The surface covered by the nanobody (VHH) was a patch of helices and loops on a bacterial 4Fe-4S ferredoxin iron-sulfur binding domain protein, mixing nonpolar side chains with a few charged ones. Every structure and every change in binding described here was computed, and none was measured.

Target sequence: MNKKYAMAYIVDRCVDCKACMVACKAEWEVPADHFRTHIDTGISPDRSVNMRMHFLPNQCNHCDDAPCVTVCPTKASHKREDGVVYVTRSRCVGCKYCIVSCPYDARFFNHDLGVAEKCTFCLPRITEGLEPACVTTCPGNVRVFGDLNDQDSEISLLLKDAAEKHYKVWKLREDIGTRPNIYYIQK

Starting nanobody: QVQLQESGGGSVQPGGSLTLSCAASGYTSSTYMMGWFRQAPGKENEGVAAILVSPDRITYADSVKGRFTISRDNAKDTVYLRMNSLKPEDTAIYYCASLPPTRPPPRFALYWGQGTQVTVSS

Computed backbone of the complex, before any changes:
């Protein structure tokens, strides 16, 4: 009950192969026109990065102060004690409040099911001790998933090492106040 | 105290147009989101359109894309919903909503207006 799940992206390793997107869609039967995770393209002005395009994976940020939870009239959208922001489908009435309120565009409406849908950190997999599908399929080991409250977890050790080596570590739009839990690391 | 006042509702024939407005007051800081939600008789509320000030994103429900346009006048703290090509299915009470940051946590609070009626009938 003391878990705090998070994800880190070692962005230098991403080459836009899209295996993560395909694995996620196959695992969860994500509708053809929607994605729970995808890769955005950015350009770094940092001269030390060879002026190459940067590929930025993204997903729901599983925010600690989530607008999508605040607006949900039925509490179908809620923050679990393990840090996963989750949609209990049986309580979702399809109002789409959460979709319009997310600053990361991380939710969509699944017309077949009549509910809002998003990344769940692959909750059924992680409760069985597996990693998220997007993590296991990534050939570059870009995605590191784990429990931030476990000091020996791979994600905890990675973040500690990044801090000690003064790598750039950031989260998307921390200024908004959502308190996101997806970490981006650039060596 | 945050207050939201909708106006511009009314009756039109199918294919007609209306523009709704929502004037906001009582903020101590900029709101994160202003948006429009609607409730038809006997149906659940649904989100229609929203403007997110940070990160400056506009969203629409699929059912209104291409027909409705949301815009904001930051100088007047007013958000508008221009509704074109109106259909009987658009008949509803339209509510303005705002999601300003709060202090202390939780970081967001949800405020609603009183609603304005839109009726589309022949």
């Amino acid at each position: 009950m003391n878990k705090k799940y998070a994800m880190a992206y070692i962005v230098d390793r991403c080459v836009d192969c899209k295996a993560c997107m395909v694995a996620c869609k196959a695992e969860w039967e994500v509708p053809a026109d929607h994605f729970r995770t995808h890769i955005d393209t950015g350009i770094s002005p940092d001269r030390s990065v060879n002026m190459r395009m940067h590929f930025l994976p993204n997903q729901c940020n599983h925010c600690d102060d989530a607008p999508c939870v605040t607006v949900c009239p039925t509490k179908a959208s809620h923050k679990r004690e393990d840090g996963v922001v989750y949609v209990t489908r049986s309580r979702c009435v399809g109002c789409k409040y959460c979709i319009v309120s997310c600053p990361y565009d991380a939710r969509f409406f699944n017309h077949d099911l009549g509910v809002a849908e998003k990344c769940t950190f692959c909750l059924p997999r992680i409760t069985e001790g597996l990693e998220p599908a997007c993590v296991t399929t990534c050939p570059g080991n870009v995605r590191v998933f784990g429990d931030l409250n476990d000091q020996d977890s791979e994600i905890s050790l990675l973040l500690k090492d990044a801090a000690e080596k003064h790598y750039k570590v950031w989260k998307l739009r921390e200024d908004i106040g959502t308190r996101p839990n997806i970490y981006y690391i650039q060596k | 105290q945050v207050q939201l006042q909708e106006s511009g509702g009314g009756s039109v024939q199918p294919g007609g147009s209306l523009t709704l407005s929502c004037a906001a007051s009582g903020y101590t800081s900029s709101t994160y989101m202003m948006g429009w939600f609607r409730q038809a008789p006997g149906k659940e509320n649904e989100g229609v359109a929203a403007i997110l000030v940070s990160p400056d994103r506009i969203t629409y429900a699929d059912s209104v894309k291409g027909r409705f346009t949301i815009s904001r006048d930051n100088a007047k703290d007013t958000v508008y919903l221009r509704m074109n090509s109106l259909k009987p299915e658009d008949t509803a009470i339209y509510y303005c909503a705002s999601l300003p940051p709060t202090r202390p946590p939780p970081r967001f609070a949800l405020y609603w207006g009183q609603g304005t009626q839109v009726t589309v009938s022949s």

Residues were numbered sequentially along each chain, not by an antibody scheme. At the outset, the binder's CDR3 lay against target Asp65, Pro67, Thr70 and Val71, its CDR1 and CDR2 met the target's stretch from Val100 to Asp105, and its framework covered target Tyr97. Each step mutated the current lead, initially the starting nanobody, and was compared with it.

Step 1 combined p.Tyr32Lys in CDR1 with p.Arg107Lys and p.Leu110Ile in CDR3, and gave a much poorer predicted binder. Binder Tyr32 had rested on target Pro67, Pro103 and Ile176 and hydrogen-bonded to the target's Ser101 backbone. Binder Arg107 had formed a salt bridge with target Asp65, and binder Leu110 had touched target Val71. The variant could not be placed reliably, though trading a ring for a charge among nonpolar neighbours was a plausible cost.

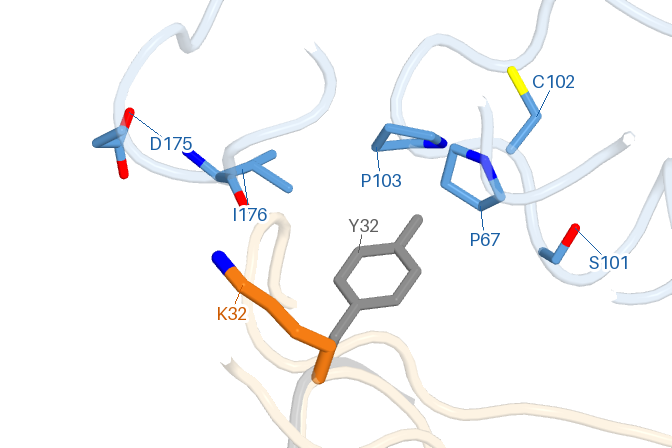
The p.Tyr32Lys variant laid onto the earlier pose near target Pro67, Ser101, Pro103 and Ile176, with the old side chain gray, the new one orange and target residues blue. Each close-up shows one of several predicted models, with close polar atoms joined by dashes; only those that persist from model to model count as bonds in the text.

In step 2, p.Leu99Ile and p.Leu110Tyr, both in CDR3, yielded a design predicted to bind more weakly. Binder Leu99 had fitted against target Pro67, Thr70 and Val71, sharing the last with binder Leu110. No dependable pose emerged. Earlier branching at one position or a bulky ring at the other may have spoiled the fit, and the starting design remained the current lead.

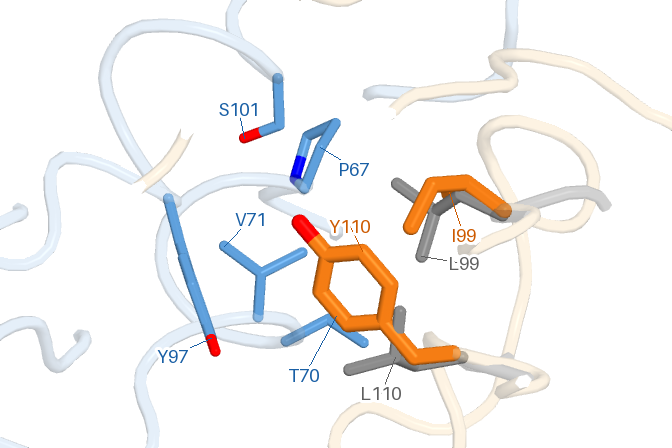
The p.Leu99Ile and p.Leu110Tyr variant laid onto the earlier pose beside target Pro67, Thr70 and Val71.

Step 3 introduced p.Met33Leu in CDR1 with p.Pro101Arg and p.Ala109Gln in CDR3, and the result was expected to be a stronger binder. Binder Met33 had contacted target Ser101, whereas leucine also reached target Val100, a suitable nonpolar partner. The CDR3 positions had lacked steady contacts, but the new arginine grazed target Ile176 and Gly177, and the glutamine brushed target Thr70. Their separate contributions were unknown, and all three mutations entered the current lead.

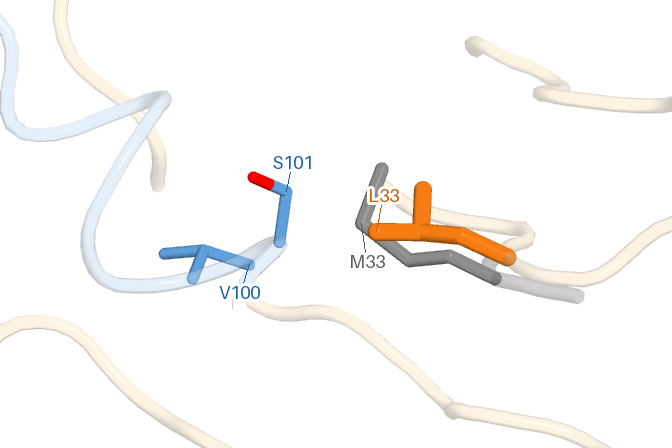
The p.Met33Leu site beside target Val100 and Ser101.

With p.Pro100Val, p.Phe108Trp and p.Leu110Trp in CDR3, step 4 was predicted to bind far more weakly. Binder Pro100 had made no lasting contact, but binder Phe108 had nestled among target Asp65, Pro67, Thr70 and Ile176 to Thr178, its backbone hydrogen-bonded to that aspartate. The variant's placement was uncertain. Tryptophans there and beside target Val71 may have been too large, and the mutations were dropped.

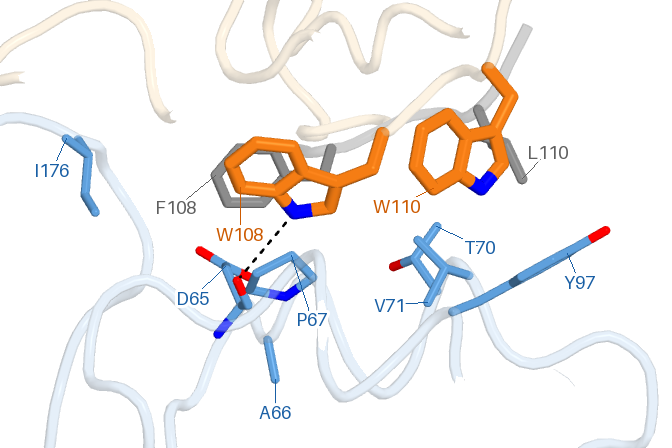
The p.Phe108Trp and p.Leu110Trp sites near target Asp65, Pro67, Thr70 and Val71.

Step 5 paired p.Ile58Thr in CDR2 with p.Pro100Val in CDR3 and produced a better predicted binder. Neither position held a steady contact before or after, but binder Arg101 gained a hydrogen bond to the backbone of target Asp175. Removing the adjacent proline might have let the loop adjust, although that effect was not isolated. Both mutations were kept, and the valine now seemed an unlikely sole cause of the loss in step 4.

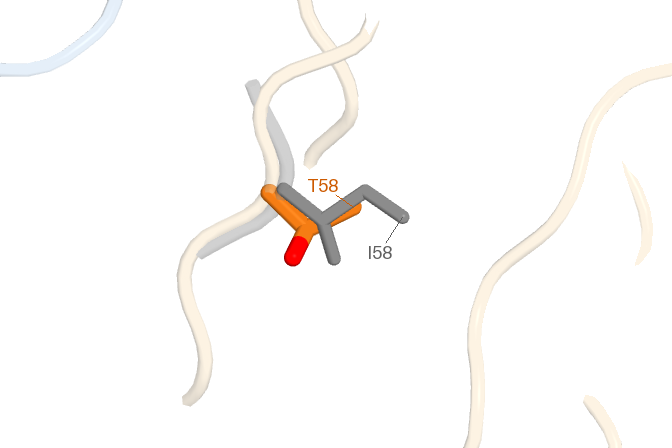
The p.Ile58Thr site, with the old binder laid onto the new pose and no target residue close enough to draw.

The mutations of step 6, p.Ala50Ser in CDR2 and p.Phe108Leu in CDR3, made a far poorer predicted binder. Binder Ala50 had sat against target Tyr97, and binder Phe108 against target Asp65, Pro67, Thr70 and Thr178. With no trustworthy pose, the cause could only be inferred: serine brought a hydroxyl to a nonpolar contact, and leucine offered less surface than the ring. Neither was retained.

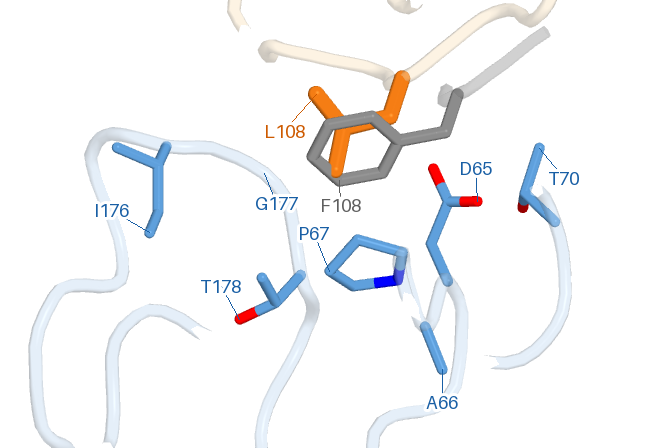
The p.Phe108Leu site among target Asp65, Pro67, Thr70 and Thr178.

Step 7 tried p.Gly35Tyr in CDR1 and p.Gln109Asn in CDR3, for a design expected to be a much weaker binder. The glycine had only skimmed target Tyr97, while tyrosine reached target Val71. The shorter asparagine lost glutamine's light touch on target Thr70, and binder Phe37 left target Pro73. A ring inserted where there had been no side chain may have displaced the framework. The current lead stood.

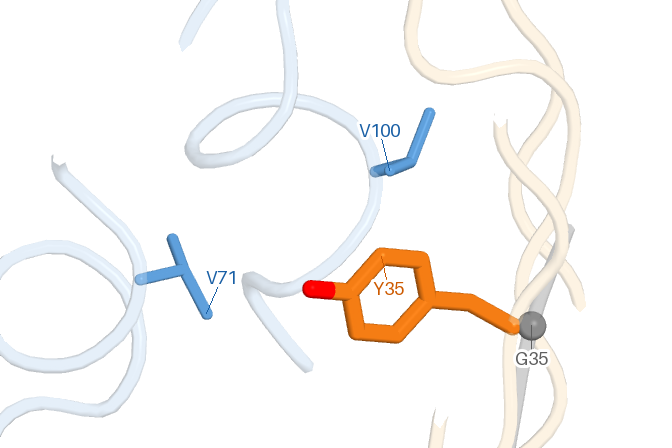
The p.Gly35Tyr site near target Val71 and Val100, with the old binder laid onto the new pose.

In step 8, CDR2 received p.Arg57Tyr and p.Thr59His, and the variant was predicted to bind much more weakly. The uncharged tyrosine gave up arginine's salt bridge to target Asp105 and found no steady partner. Histidine kept threonine's contact with target Val100 but not with target Lys96. Binder Phe37 gained target Cys95, yet the binder's Phe108 backbone lost its bond to target Asp65, suggesting a wider shift. The pair was discarded.

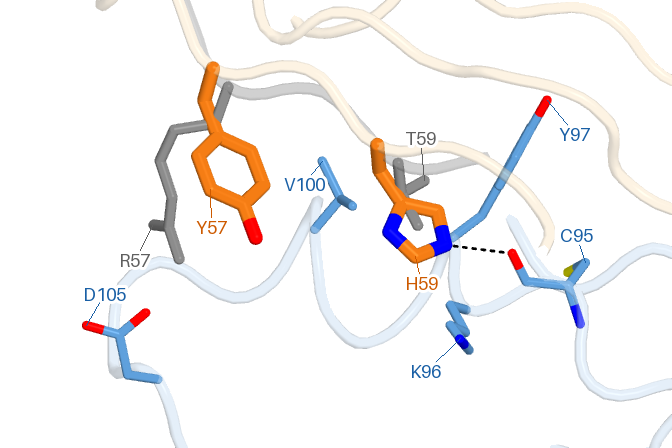
The p.Arg57Tyr and p.Thr59His sites near target Lys96, Val100 and Asp105.

Step 9 put p.Arg101Pro, p.Arg107Ser and p.Phe108Leu into CDR3 and gave a markedly poorer predicted binder. Proline, which has no hydrogen-bond donor, lost arginine's bonds to the backbone of target Asp175 and Ile176. Leucine retained only target Pro67 from the ring's contacts. Serine hydrogen-bonded to target Asp65 and the target's Gly177 backbone, where arginine had merely grazed the aspartate, but this apparently could not compensate. None was carried forward.

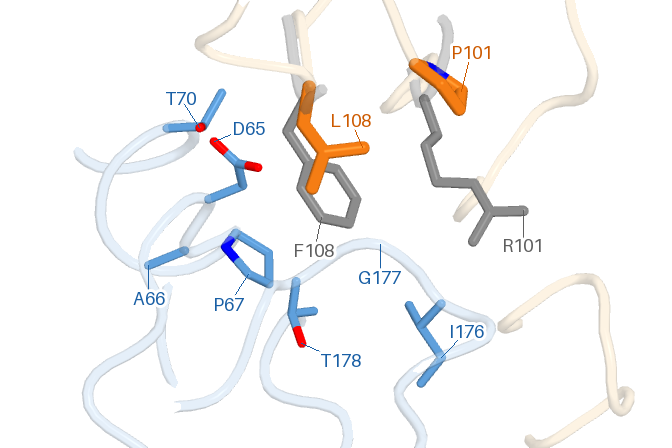
The p.Arg101Pro and p.Phe108Leu sites near target Asp65, Pro67, Thr70 and Ile176.

After p.Tyr32Asp in CDR1, p.Thr59Trp in CDR2 and p.Leu99Asp in CDR3, the step 10 design was expected to be a far weaker binder. It had no reliable pose and was set aside. The aspartates replaced side chains that had covered target Pro67, where burying charge would probably be costly. Tryptophan may also have crowded target Lys96 and Val100, which the compact threonine had touched.

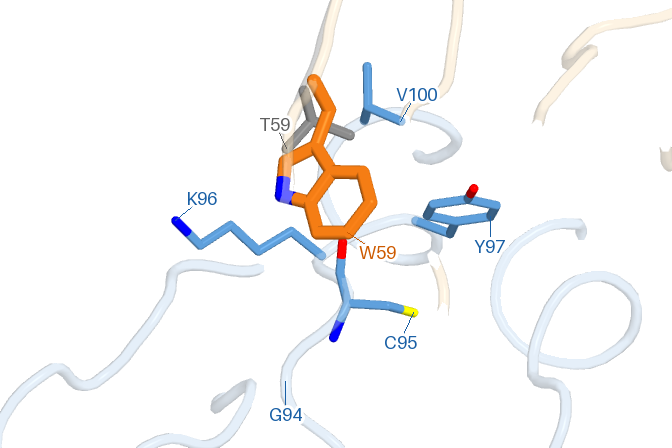
The p.Thr59Trp variant laid onto the earlier pose beside target Lys96, Tyr97 and Val100.

Step 11, with p.Leu52Ser and p.Arg57Tyr in CDR2, was a much poorer predicted binder. Serine lost leucine's faint contacts with target Val100 and Ser101. Tyrosine only brushed target Val100 and Cys102, and the salt bridge to target Asp105 vanished again, a plausible cost shared with step 8. Binder Ala50 gained target Val100, but the binder's Ala49 backbone lost its hydrogen bond to target Tyr97. The current lead was unchanged.

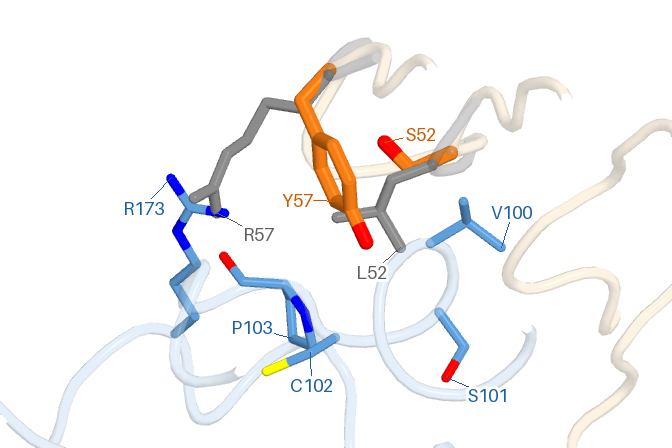
The p.Leu52Ser and p.Arg57Tyr sites near target Val100, Ser101 and Cys102, with the old binder laid onto the new pose.

For step 12, p.Ala50Phe in CDR2 and p.Gln109Lys in CDR3 gave a variant predicted to bind far more weakly. Phenylalanine added target Val100 to alanine's contact with target Tyr97, while lysine, like glutamine, just skimmed target Thr70. Binder Arg107 settled against target Asp65, but backbone bonds from binder Trp36 to target Tyr97 and from binder Phe108 to target Asp65 disappeared, as did binder Leu99's contact with target Pro67. The ring may have acted as a wedge. Both mutations were dropped.

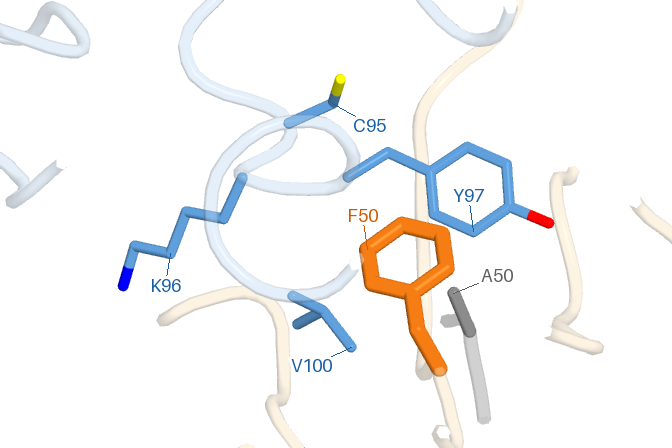
The p.Ala50Phe site beside target Tyr97 and Val100.

Step 13 made p.Pro55Gly in CDR2 and p.Arg103Pro in CDR3, and the design was predicted to bind more tightly. Neither position touched the target steadily in either form. Elsewhere, binder Leu33 regained target Val100, and binder Arg57 added a hydrogen bond to the backbone of target Ile99. Glycine loosens a backbone and proline restricts it, so altered loop shapes offered a possible explanation. This design became the current lead.

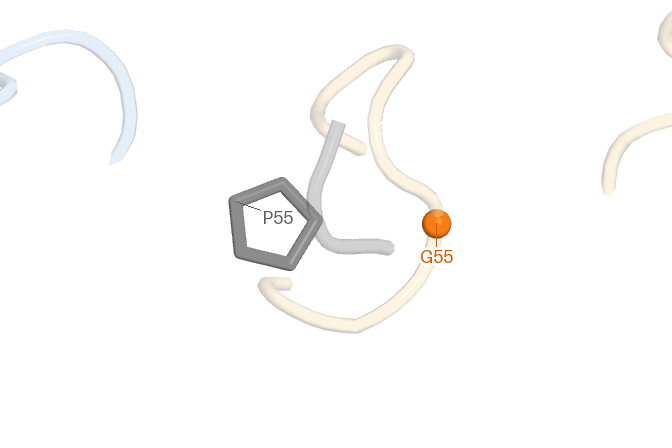
The p.Pro55Gly site, with the old binder laid onto the new pose and no target residue near enough to draw.

A far poorer predicted binder came from p.Arg101Tyr and p.Phe108Gln, the CDR3 mutations of step 14. Tyrosine lay against target Gly177 without arginine's bond to the target's Ile176 backbone. Glutamine hydrogen-bonded to the backbone of target Asp65 but kept only target Pro67 of the ring's packing partners. Binder Tyr32 and Ala50 gained contacts, while binder Ala49 lost target Tyr97 and binder Arg57 lost target Val100. A polar side chain seemed a poor substitute for the ring, and neither mutation was kept.

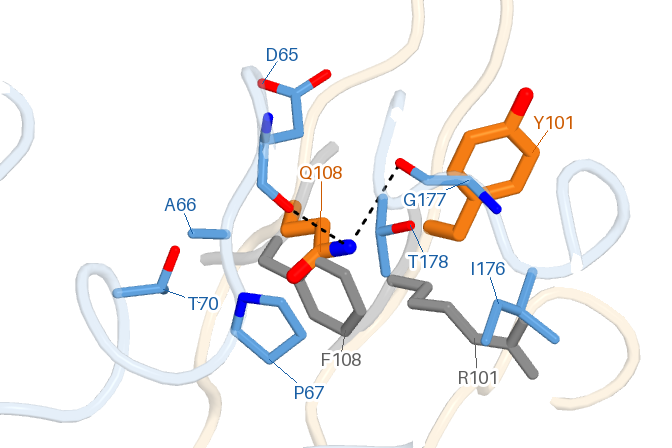
The p.Arg101Tyr and p.Phe108Gln sites near target Asp65, Pro67, Ile176 and Gly177.

Step 15 carried p.Arg107Pro, p.Phe108Leu and p.Gln109Ile in CDR3 and was expected to be a much weaker binder. Proline removed a positive charge near target Arg179 and grazed target Asp65, while isoleucine touched target Thr70 as lightly as glutamine had. Leucine held target Pro67 and Thr70 but lost target Thr178 and the backbone bond to target Asp65. Binder Ala49 and Arg57 lost contacts as in step 14. Any relief of repulsion was apparently outweighed, and the current lead stayed.

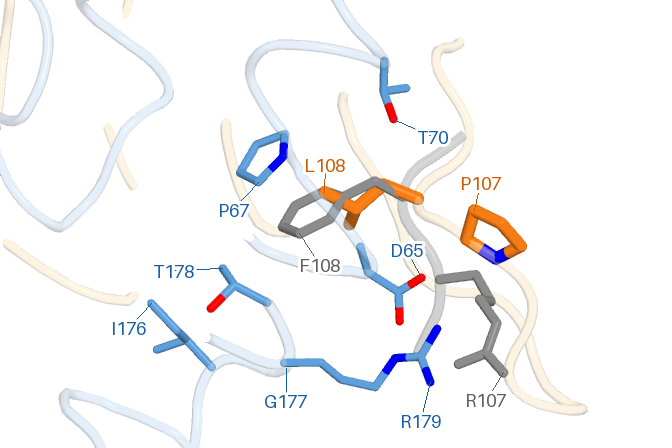
The p.Arg107Pro and p.Phe108Leu sites near target Asp65, Pro67, Thr178 and Arg179.

In step 16, p.Pro106Ile, p.Arg107Met and p.Leu110Asn in CDR3 left predicted binding about the same. Isoleucine firmed up proline's slight contact with target Gly177, and its backbone hydrogen-bonded to target Arg179. Methionine removed the like charge near that arginine, and asparagine contacted target Thr70 where leucine had met target Val71. Target Tyr97 gained binder Leu33 but lost binder Thr59. Gains and losses may have cancelled, and the mutations were not adopted.

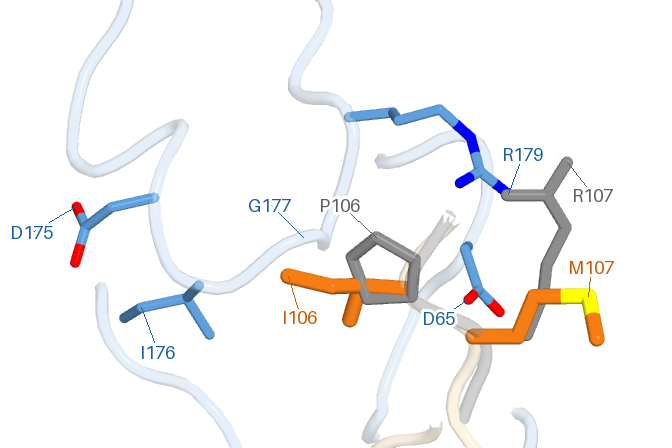
The p.Pro106Ile and p.Arg107Met sites near target Asp65, Gly177 and Arg179.

Step 17 placed p.Leu99Tyr and p.Arg107Tyr in CDR3, giving a design predicted to bind far more weakly. No credible pose was found. Although the charge near target Arg179 was gone, tyrosine may have been too large for the space binder Leu99 had filled against target Pro67, Thr70 and Val71.

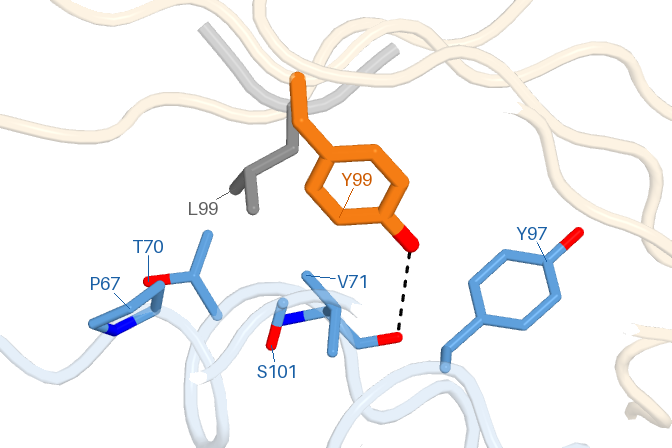
The p.Leu99Tyr variant laid onto the earlier pose beside target Pro67, Thr70 and Val71.

The best design overall was that of step 13, a far better predicted binder than the start, with a confidently modelled interface. It carried p.Met33Leu, p.Pro55Gly, p.Ile58Thr, p.Pro100Val, p.Pro101Arg, p.Arg103Pro and p.Ala109Gln.

Final nanobody: QVQLQESGGGSVQPGGSLTLSCAASGYTSSTYLMGWFRQAPGKENEGVAAILVSGDRTTYADSVKGRFTISRDNAKDTVYLRMNSLKPEDTAIYYCASLVRTPPPPRFQLYWGQGTQVTVSS

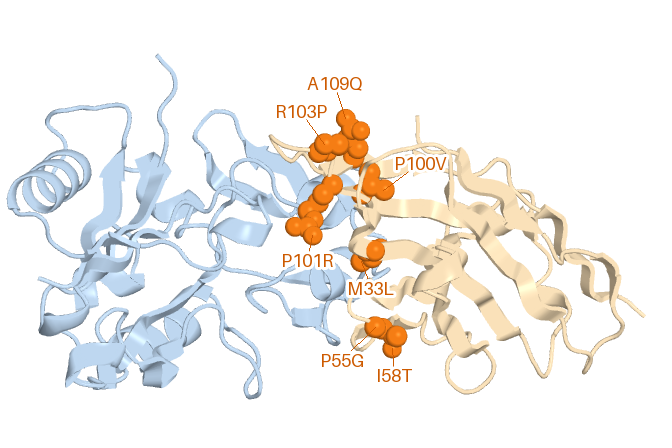
The whole final complex, with the target pale blue, the binder pale orange and side chains differing from the start as orange spheres.

Because mutations always came in groups, the preference at any one position remained an inference. The predictions favored leucine at binder position 99 against target Pro67, Thr70 and Val71, and phenylalanine at binder position 108, with its backbone bonded to target Asp65. They favored arginine at binder position 57 for target Asp105 and nearby backbone, and at binder position 101 for the backbone of target Ile176. Around target Tyr97, Val100 and Ser101, they favored binder Tyr32 and Leu33, compact side chains at binder positions 35, 50 and 59, and intact framework backbone bonds from binder Trp36 and Ala49. Binder positions 106, 107 and 110 tolerated at least one joint replacement, and loop residues with no target contact were worth varying. The predictions disfavored added bulk beside target Tyr97, charge against the nonpolar surface at target Pro67, and replacement of binder Arg57, Leu99 or Phe108, even when a variant gained contacts elsewhere.